Client: The target is the cellobiose-specific IIA component of the PTS system from Bacillota.

Target sequence: MEFEMIIMNLLNYSGEARSYSMEAIQFAKDGEVEKAKKSIEEAEQKISLAHKFQTSLIHSEAQGEKLSISLLLIHAEDHLMNAITIKDMATEFVDLYVRMSKISNGGC

Starting minibinder sequence: SRRELRRFLAQLKALKAQNQSGQAKGKVHLELAKRRGMSEKLIRAYENEIRQLKAEEKIAEELIEVVREMMQ

Predicted starting complex, target first:
């Protein structure tokens, strides 16, 4: 698997996960709880896809293949880690909004 | 609860800082990618990432203010 293609896929899938996470936050603000939950599921799927490329890189190194470690690859991996954090944040916000909605409805 | 709102506020501030750091790192890596002659597709991906991080920072700022108002 070409080095540039690995970077491209890490960036693209991580970016998609971040977009879905931000959509979930917006849906929650608009009261669209089910759409918010669906967007979180999409973010998780994109993170899983990005992880496959990260795993592919790890396997190549374990088999003794020398890959040029570069700031570009480190950045792409850092972007994936940040996308996971943002997805977790969006999940917490959705949960908060649902709980606040139940409190407003008399705390049942 | 007020405790939950304080925790969420701290998380939002961390997200904002993370996105600011990512923007600075992204600009360095975009320049590096250009100097190494990486493909236009990869350069565009870095440019899109930086724009996305700026947008996410703005959303985090808006959410910080929403949570602060809830705490008043």
């Amino acid at each position: 698997m070409e080095f540039e293609m690995i970077i491209m896929n890490l960036l693209n899938y991580s970016g998609e996960a971040r977009s879905y996470s931000m959509e979930a936050i917006q849906f929650a603000k608009d009261g669209e709880v089910e759409k918010a939950k669906k967007s979180i599921e999409e973010a998780e799927q994109k993170i899983s896809l990005a992880h496959k490329f990260q795993t592919s890189l790890i396997h190549s190194e374990a088999q003794g293949e020398k890959l040029s470690i570069s700031l570009l690859l480190i950045h792409a991996e850092d972007h994936l880690m940040n996308a996971i954090t943002i997805k977790d944040m969006a999940t917490e916000f959705v949960d908060l909004y649902v709980r606040m909605s139940k409190i407003s409805n008399g705390g049942c | 609860s007020r405790r939950e709102l304080r925790r969420f506020l701290a998380q939002l501030k961390a997200l904002k800082a993370q996105n600011q750091s990512g923007q600075a790192k992204g600009k360095v890596h975009l320049e590096l990618a250009k100097r190494r002659g990486m493909s236009e597709k990869l350069i565009r991906a870095y440019e899109n990432e930086i724009r996305q991080l700026k947008a996410e920072e703005k959303i985090a700022e808006e959410l910080i203010e929403v949570v602060r108002e809830m705490m008043q």

Consultant: Every structure and binding outcome discussed here is a computed prediction, not a measurement.

Client: What does Leu32→Trp in the binder's first helix do?

Consultant: Computed binding stays about level. Leu32 rests against the target's Leu71 and Leu72, and tryptophan keeps both while also reaching Ser68. The larger ring touches more of the target to no evident benefit, so the starting sequence remains the working design.

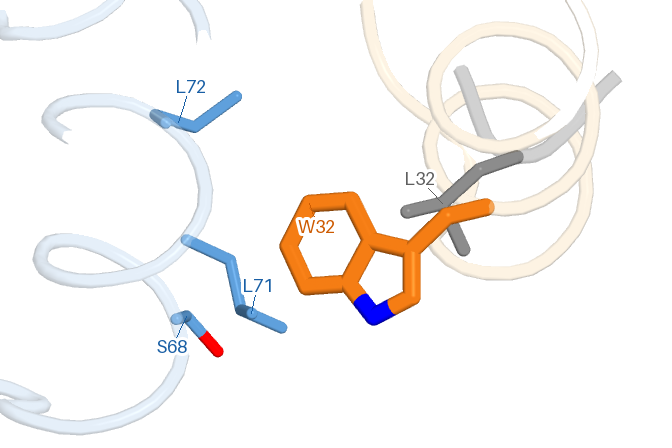
Leu32→Trp, with the old side chain in gray, the new one in orange, and target Ser68, Leu71 and Leu72 in blue. Each close-up shows one of several predicted models, with close polar atoms joined by dashes; the text goes by what most predictions agree on, which may be fewer bonds.

Client: How about Val66→Asp, in the second helix?

Consultant: That swap is predicted to stabilize the complex. Valine has no consistent partner on the target, whereas aspartate forms a salt bridge with its Lys29. Pairing opposite charges probably explains the gain, though other contacts shift too: binder Met70 meets target Tyr97, and binder Gln52 loses its hydrogen bond to target Ser19. Asp66 joins the working design.

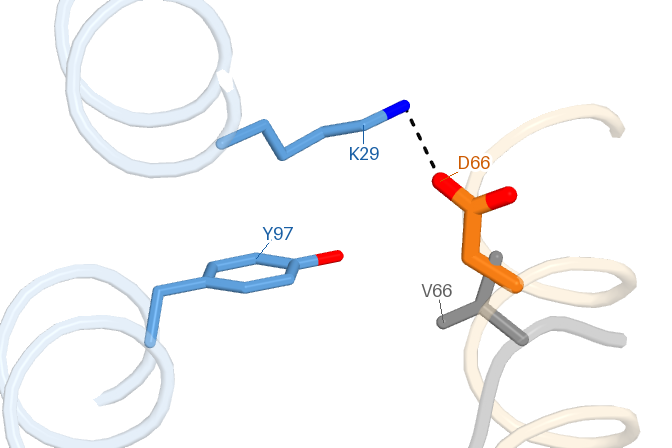
Val66→Asp, shown with target Lys29 and Tyr97.

Client: And Leu42→Val?

Consultant: It is expected to make little difference. Leucine lies against the target's Glu4, Ile7 and Met8, while the shorter valine reaches only Glu4. The contacts with Ile7 and Met8 seem dispensable here, but nothing is gained by removing them, and Leu42 stays.

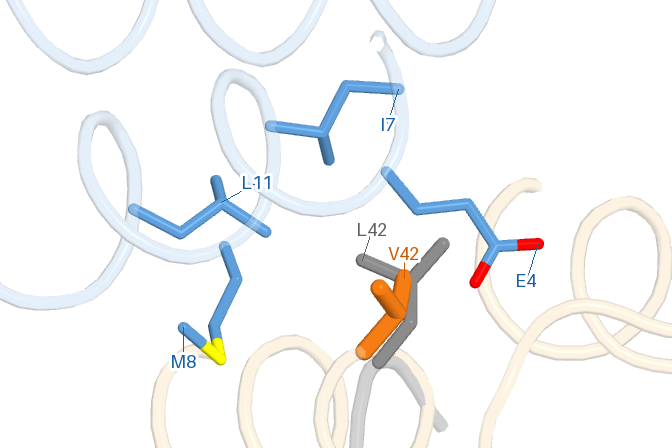
Leu42→Val beside the target's Glu4, Ile7, Met8 and Leu11.

Client: What happens with Phe8→Thr, in the first helix?

Consultant: Computed binding goes down. The phenyl ring sits against target Glu92, Phe93 and Leu96, and threonine retains the latter two. A small, partly polar side chain probably covers this largely hydrophobic patch less well. A new hydrogen bond from binder Gln11 to target Glu92 does not make up the difference, so Phe8 is kept.

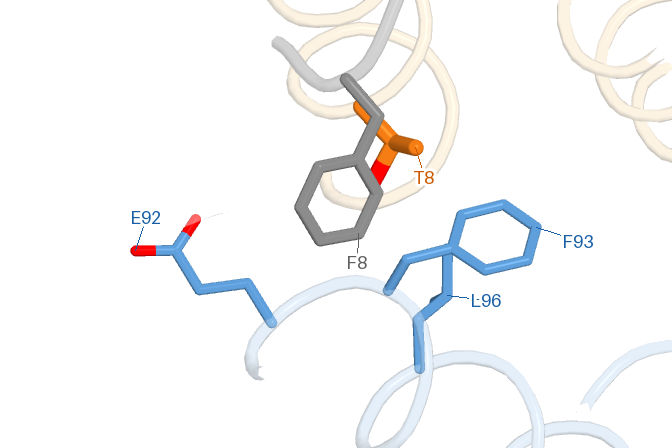
Phe8→Thr with target Glu92, Phe93 and Leu96.

Client: How does the Lys41→Arg variant fare?

Consultant: The predicted stability of the complex is essentially unchanged. Near the start of the second helix, either side chain leans on target Met8. Both are long and positively charged, and neither forms a salt bridge to the target, which may be why they are interchangeable. The working design keeps lysine.

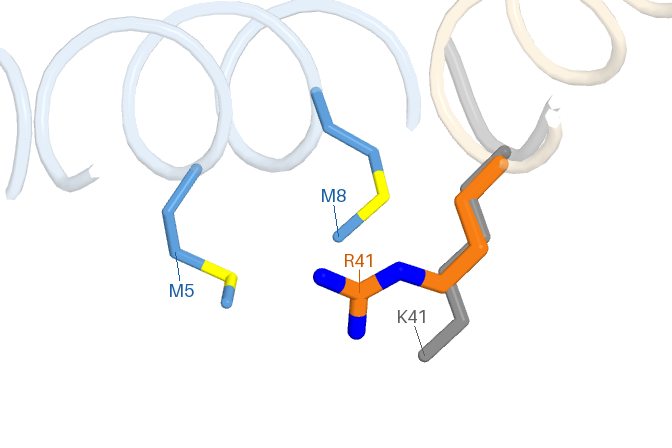
Lys41→Arg near Met5 and Met8 of the target.

Client: What about Gln11→Glu?

Consultant: It is expected neither to help nor to hurt. Gln11, in the first helix, touches target Met89. Glutamate gives up that contact and puts a negative charge near target Glu92, while binder Ala33 regains a contact with target Leu72. Like charges look unfavorable, so the contacts don't readily explain the even result. Gln11 remains.

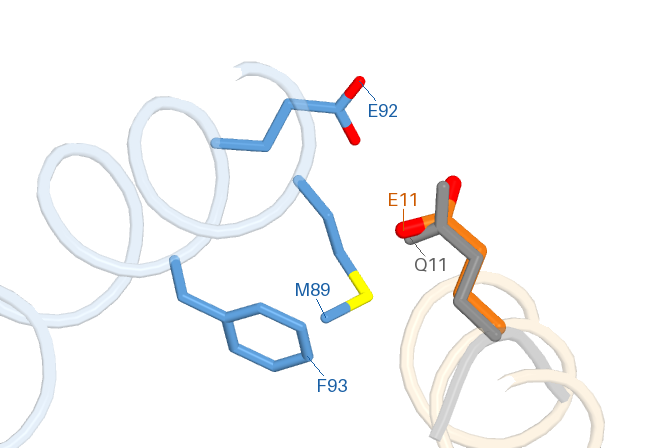
Gln11→Glu alongside target Met89, Glu92 and Phe93.

Client: What comes of Tyr46→Leu, in the second helix?

Consultant: Computed binding goes up. Tyrosine contacts the target's Leu11, Leu72 and His75 and hydrogen-bonds to the backbone of Leu72. Leucine keeps only the packing against the two leucines. Elsewhere, binder Leu12 picks up target Met89, and binder Leu32 leaves target Leu72. A compact aliphatic side chain may fit this leucine surface more comfortably, although the contacts alone don't show why. Leu46 is carried forward with Asp66.

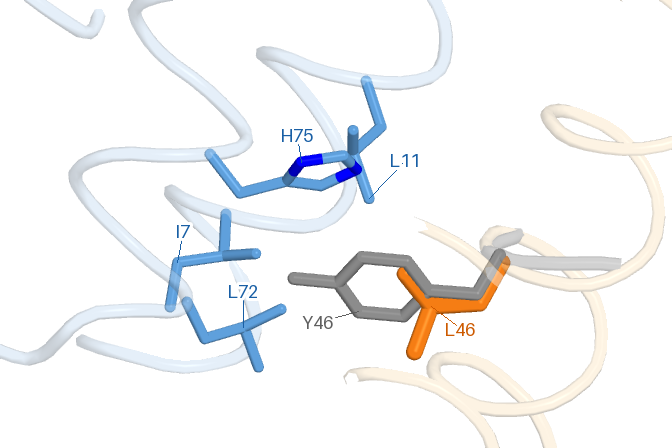
Tyr46→Leu among target Ile7, Leu11, Leu72 and His75.

Client: What does Asp66→Glu change?

Consultant: Very little in predicted binding. Glutamate preserves the salt bridge to target Lys29, and with its extra carbon it also packs against that lysine and hydrogen-bonds to target Tyr97. The negative charge appears to matter more than the length of the side chain, and Asp66 stays.

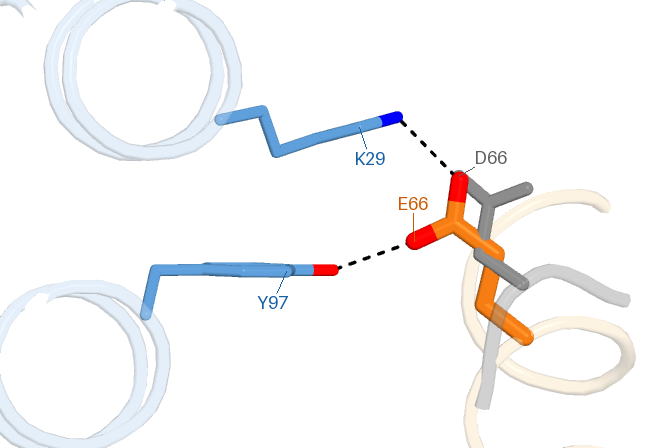
Asp66→Glu with the target's Lys29 and Tyr97.

Client: And His29→Leu, in the first helix?

Consultant: Computed binding holds steady. Histidine and leucine both nestle against target Leu71, Leu72 and His75, and the variant adds a distant contact between binder Leu5 and target Leu96. In this working design, the position seems to supply packing that either residue can provide. His29 is retained.

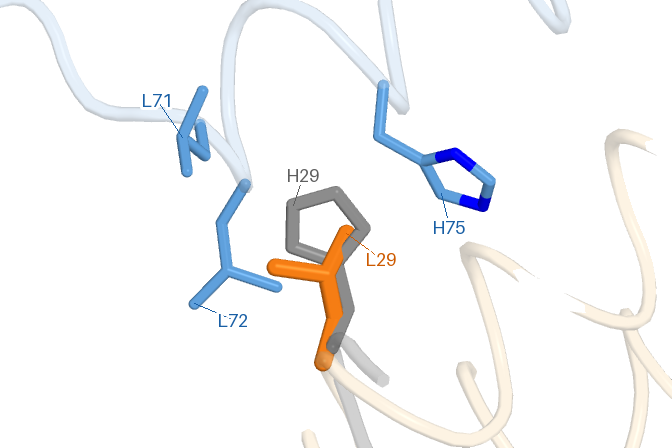
His29→Leu next to target Leu71, Leu72 and His75.

Client: How does Phe8→Val compare?

Consultant: It is predicted to destabilize the complex. In the current working design, Phe8 contacts target Phe93, while valine touches both Phe93 and Leu96, so the list of partners doesn't account for the loss. Since threonine also falls short, a reasonable inference is that small, branched side chains cannot replace the broad aromatic ring. Phe8 stays.

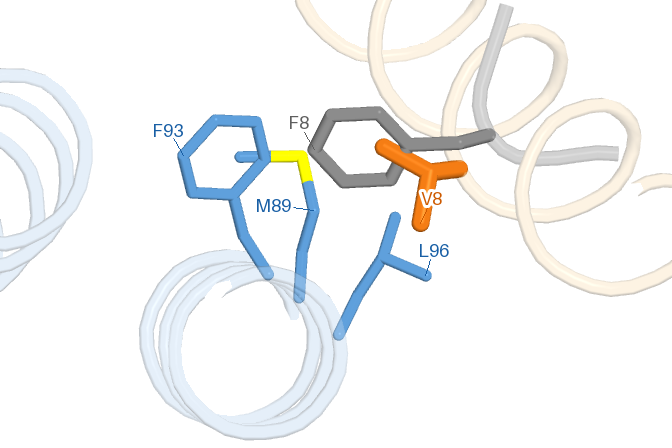
Phe8→Val, shown with target Met89, Phe93 and Leu96.

Client: What is the effect of Gly22→Gln?

Consultant: The swap is predicted to be neutral. Gly22, in the first helix, only grazes target His75, whereas glutamine extends to target His79. Meanwhile, binder Leu12 loses target Met89, and binder Asn19 loses a hydrogen bond to target Arg18. The gain and losses may cancel, and glycine is kept.

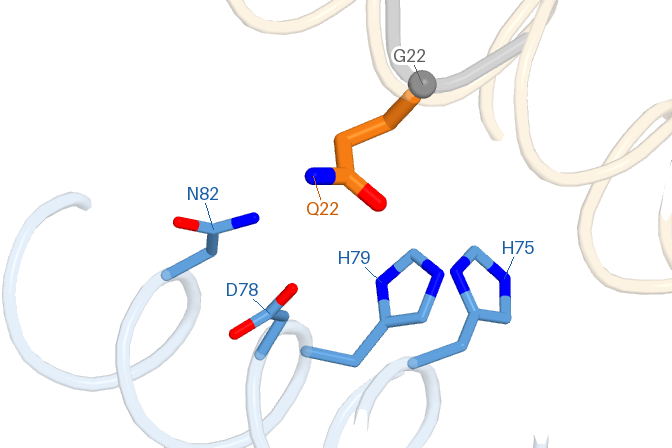
Gly22→Gln near target His75, Asp78, His79 and Asn82.

Client: And Leu53→Phe, midway along the second helix?

Consultant: This one is expected to hurt. Leucine rests on target His79, and phenylalanine adds Arg18 to that, while binder Leu12 again parts from target Met89. That same loss accompanies the neutral Gly22→Gln swap, so it is a weak explanation. The rigid ring may be too bulky for this spot, and the working design retains Leu53.

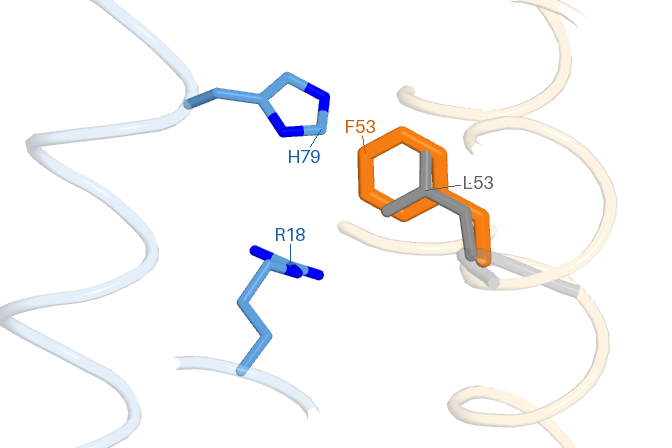
Leu53→Phe with Arg18 and His79 of the target.

Client: Where does Gln11→Met leave things?

Consultant: Computed binding is about where it was. Methionine lies against target Met89 just as glutamine does, though binder Leu12 loses its own contact there. With polar, acidic and hydrophobic residues all faring alike, position 11 looks tolerant. Glutamine stays.

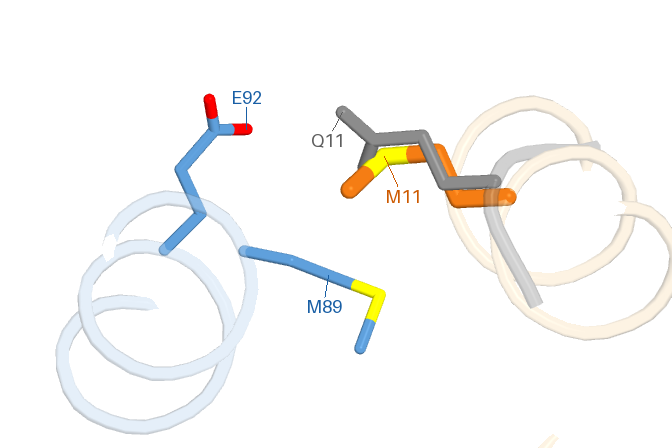
Gln11→Met beside target Met89 and Glu92.

Client: What about Glu49→Tyr, in the second helix?

Consultant: Computed binding drops sharply. Glutamate packs against target His75 and His79 and hydrogen-bonds to both. Tyrosine maintains the packing but makes neither bond. This suggests that the histidines need a well-placed polar partner such as a carboxylate, and that a bulky ring laid against them is a poor substitute. Glu49 is kept.

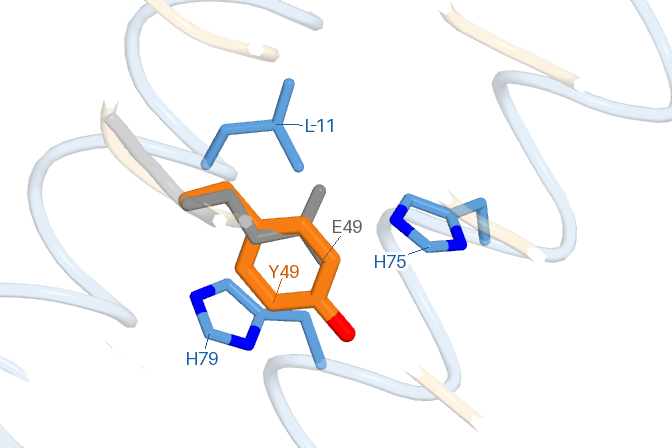
Glu49→Tyr with target Leu11, His75 and His79.

Client: How does Ile59→Met turn out?

Consultant: No real change in binding is predicted. From the second helix, isoleucine touches target Met22, and methionine reaches Ile25 as well. Other contacts are traded: binder Asp66 gains a hydrogen bond to target Tyr97, for instance, while binder Asn19 loses one to target Arg18. The longer reach brings no net advantage, so Ile59 remains.

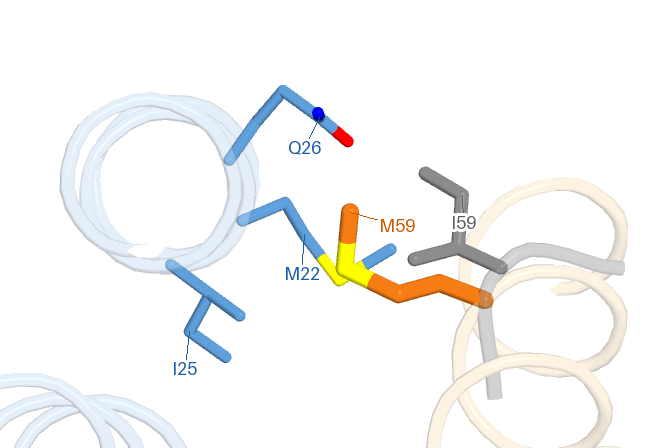
Ile59→Met alongside target Met22, Ile25 and Gln26.

Client: And Leu12→Val, in the first helix?

Consultant: That is expected to help. Leucine contacts target Met89, whereas valine contacts Phe93 instead. Binder Leu5 also meets target Leu96, and target Tyr97 gains packing from binder Leu63 and a hydrogen bond from binder Asp66, though the bond from binder Asn19 to target Arg18 goes. The smaller residue may let both helices settle against this patch, but Ile59→Met shows some of the same shifts without a benefit. Val12 joins Leu46 and Asp66 in the working design.

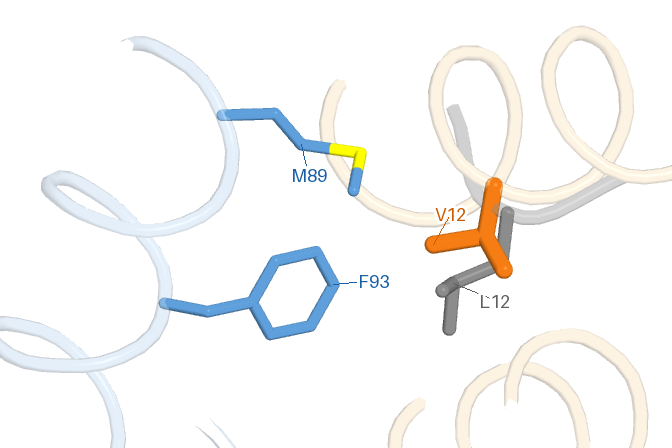
Leu12→Val next to the target's Met89 and Phe93.

Client: What happens with Asp66→Phe?

Consultant: It is predicted to destabilize the complex severely. The ring lies against target Lys29 and Phe93, but the salt bridge to Lys29 and the hydrogen bond to Tyr97 disappear. The binder's first helix also rearranges its contacts, with Val12 moving from target Phe93 to Met89. Both acids outperform the hydrophobic residues they are compared with here, which points to charge pairing as the likely reason. Asp66 stays.

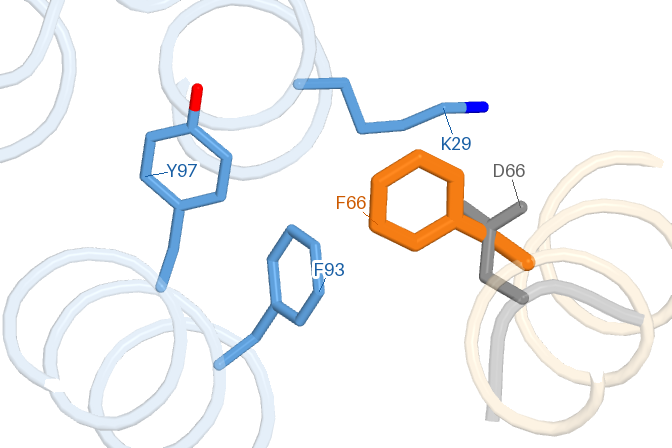
Asp66→Phe among target Lys29, Phe93 and Tyr97.

Client: What does Lys41→Gln do?

Consultant: Computed binding hardly moves. Glutamine rests on target Met8, as lysine and arginine do, so the positive charge seems unnecessary for this contact. Lys41 is retained.

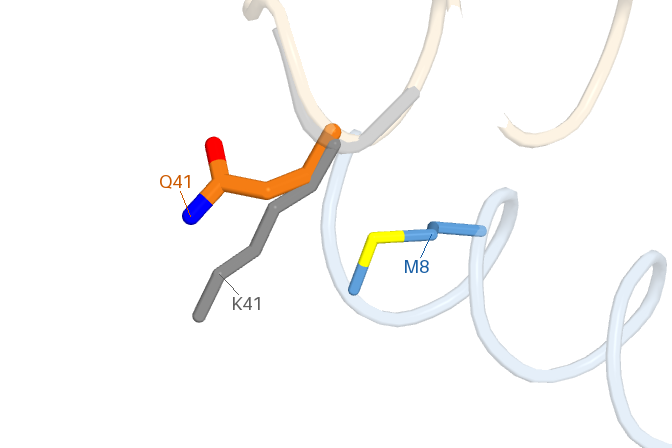
Lys41→Gln with target Met8.

Client: Which design comes out best overall?

Consultant: The one carrying Leu12→Val, Tyr46→Leu and Val66→Asp. Its computed binding is far better than that of the starting design, and its interface is predicted with confidence.

Final sequence: SRRELRRFLAQVKALKAQNQSGQAKGKVHLELAKRRGMSEKLIRALENEIRQLKAEEKIAEELIEDVREMMQ

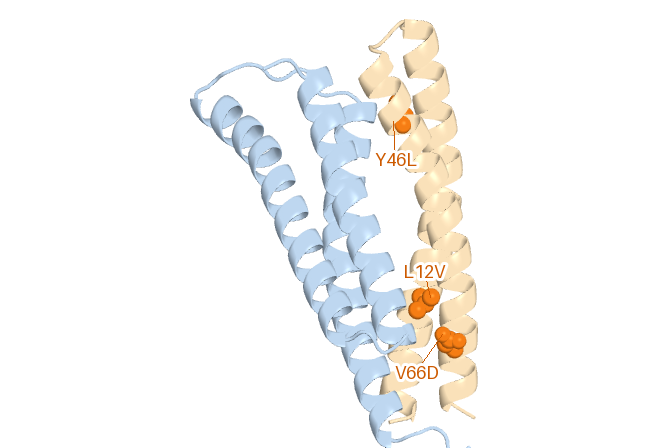
The whole final complex, with the target in pale blue, the binder in pale orange, and the changed side chains Val12, Leu46 and Asp66 as orange spheres.

Client: So what does this target want from a binder?

Consultant: The predictions favor two acidic anchors on the binder's second helix: glutamate at 49, facing target His75 and His79, and aspartate or glutamate at 66, facing target Lys29 and Tyr97. They also favor hydrophobic side chains of a suitable size. That means phenylalanine at 8 against target Phe93 and Leu96, the smaller valine at 12 beside the same Phe93, and leucine at 46 against target Leu11 and Leu72.

The modelled interface also includes salt bridges from binder Glu4, Arg7 and Glu56 to target Arg99, Glu92 and Arg18, respectively, though no swap tests them. Binder positions 11, 22, 29, 32, 41, 42 and 59 accept the alternatives tried with little predicted effect.

The predictions argue against replacing either acidic anchor with an aromatic ring, shrinking Phe8 to a small branched residue, or enlarging Leu53 to phenylalanine. Touching more target residues is no reliable route to better computed binding, which instead seems to follow how well each side chain's charge and shape match the surface it faces.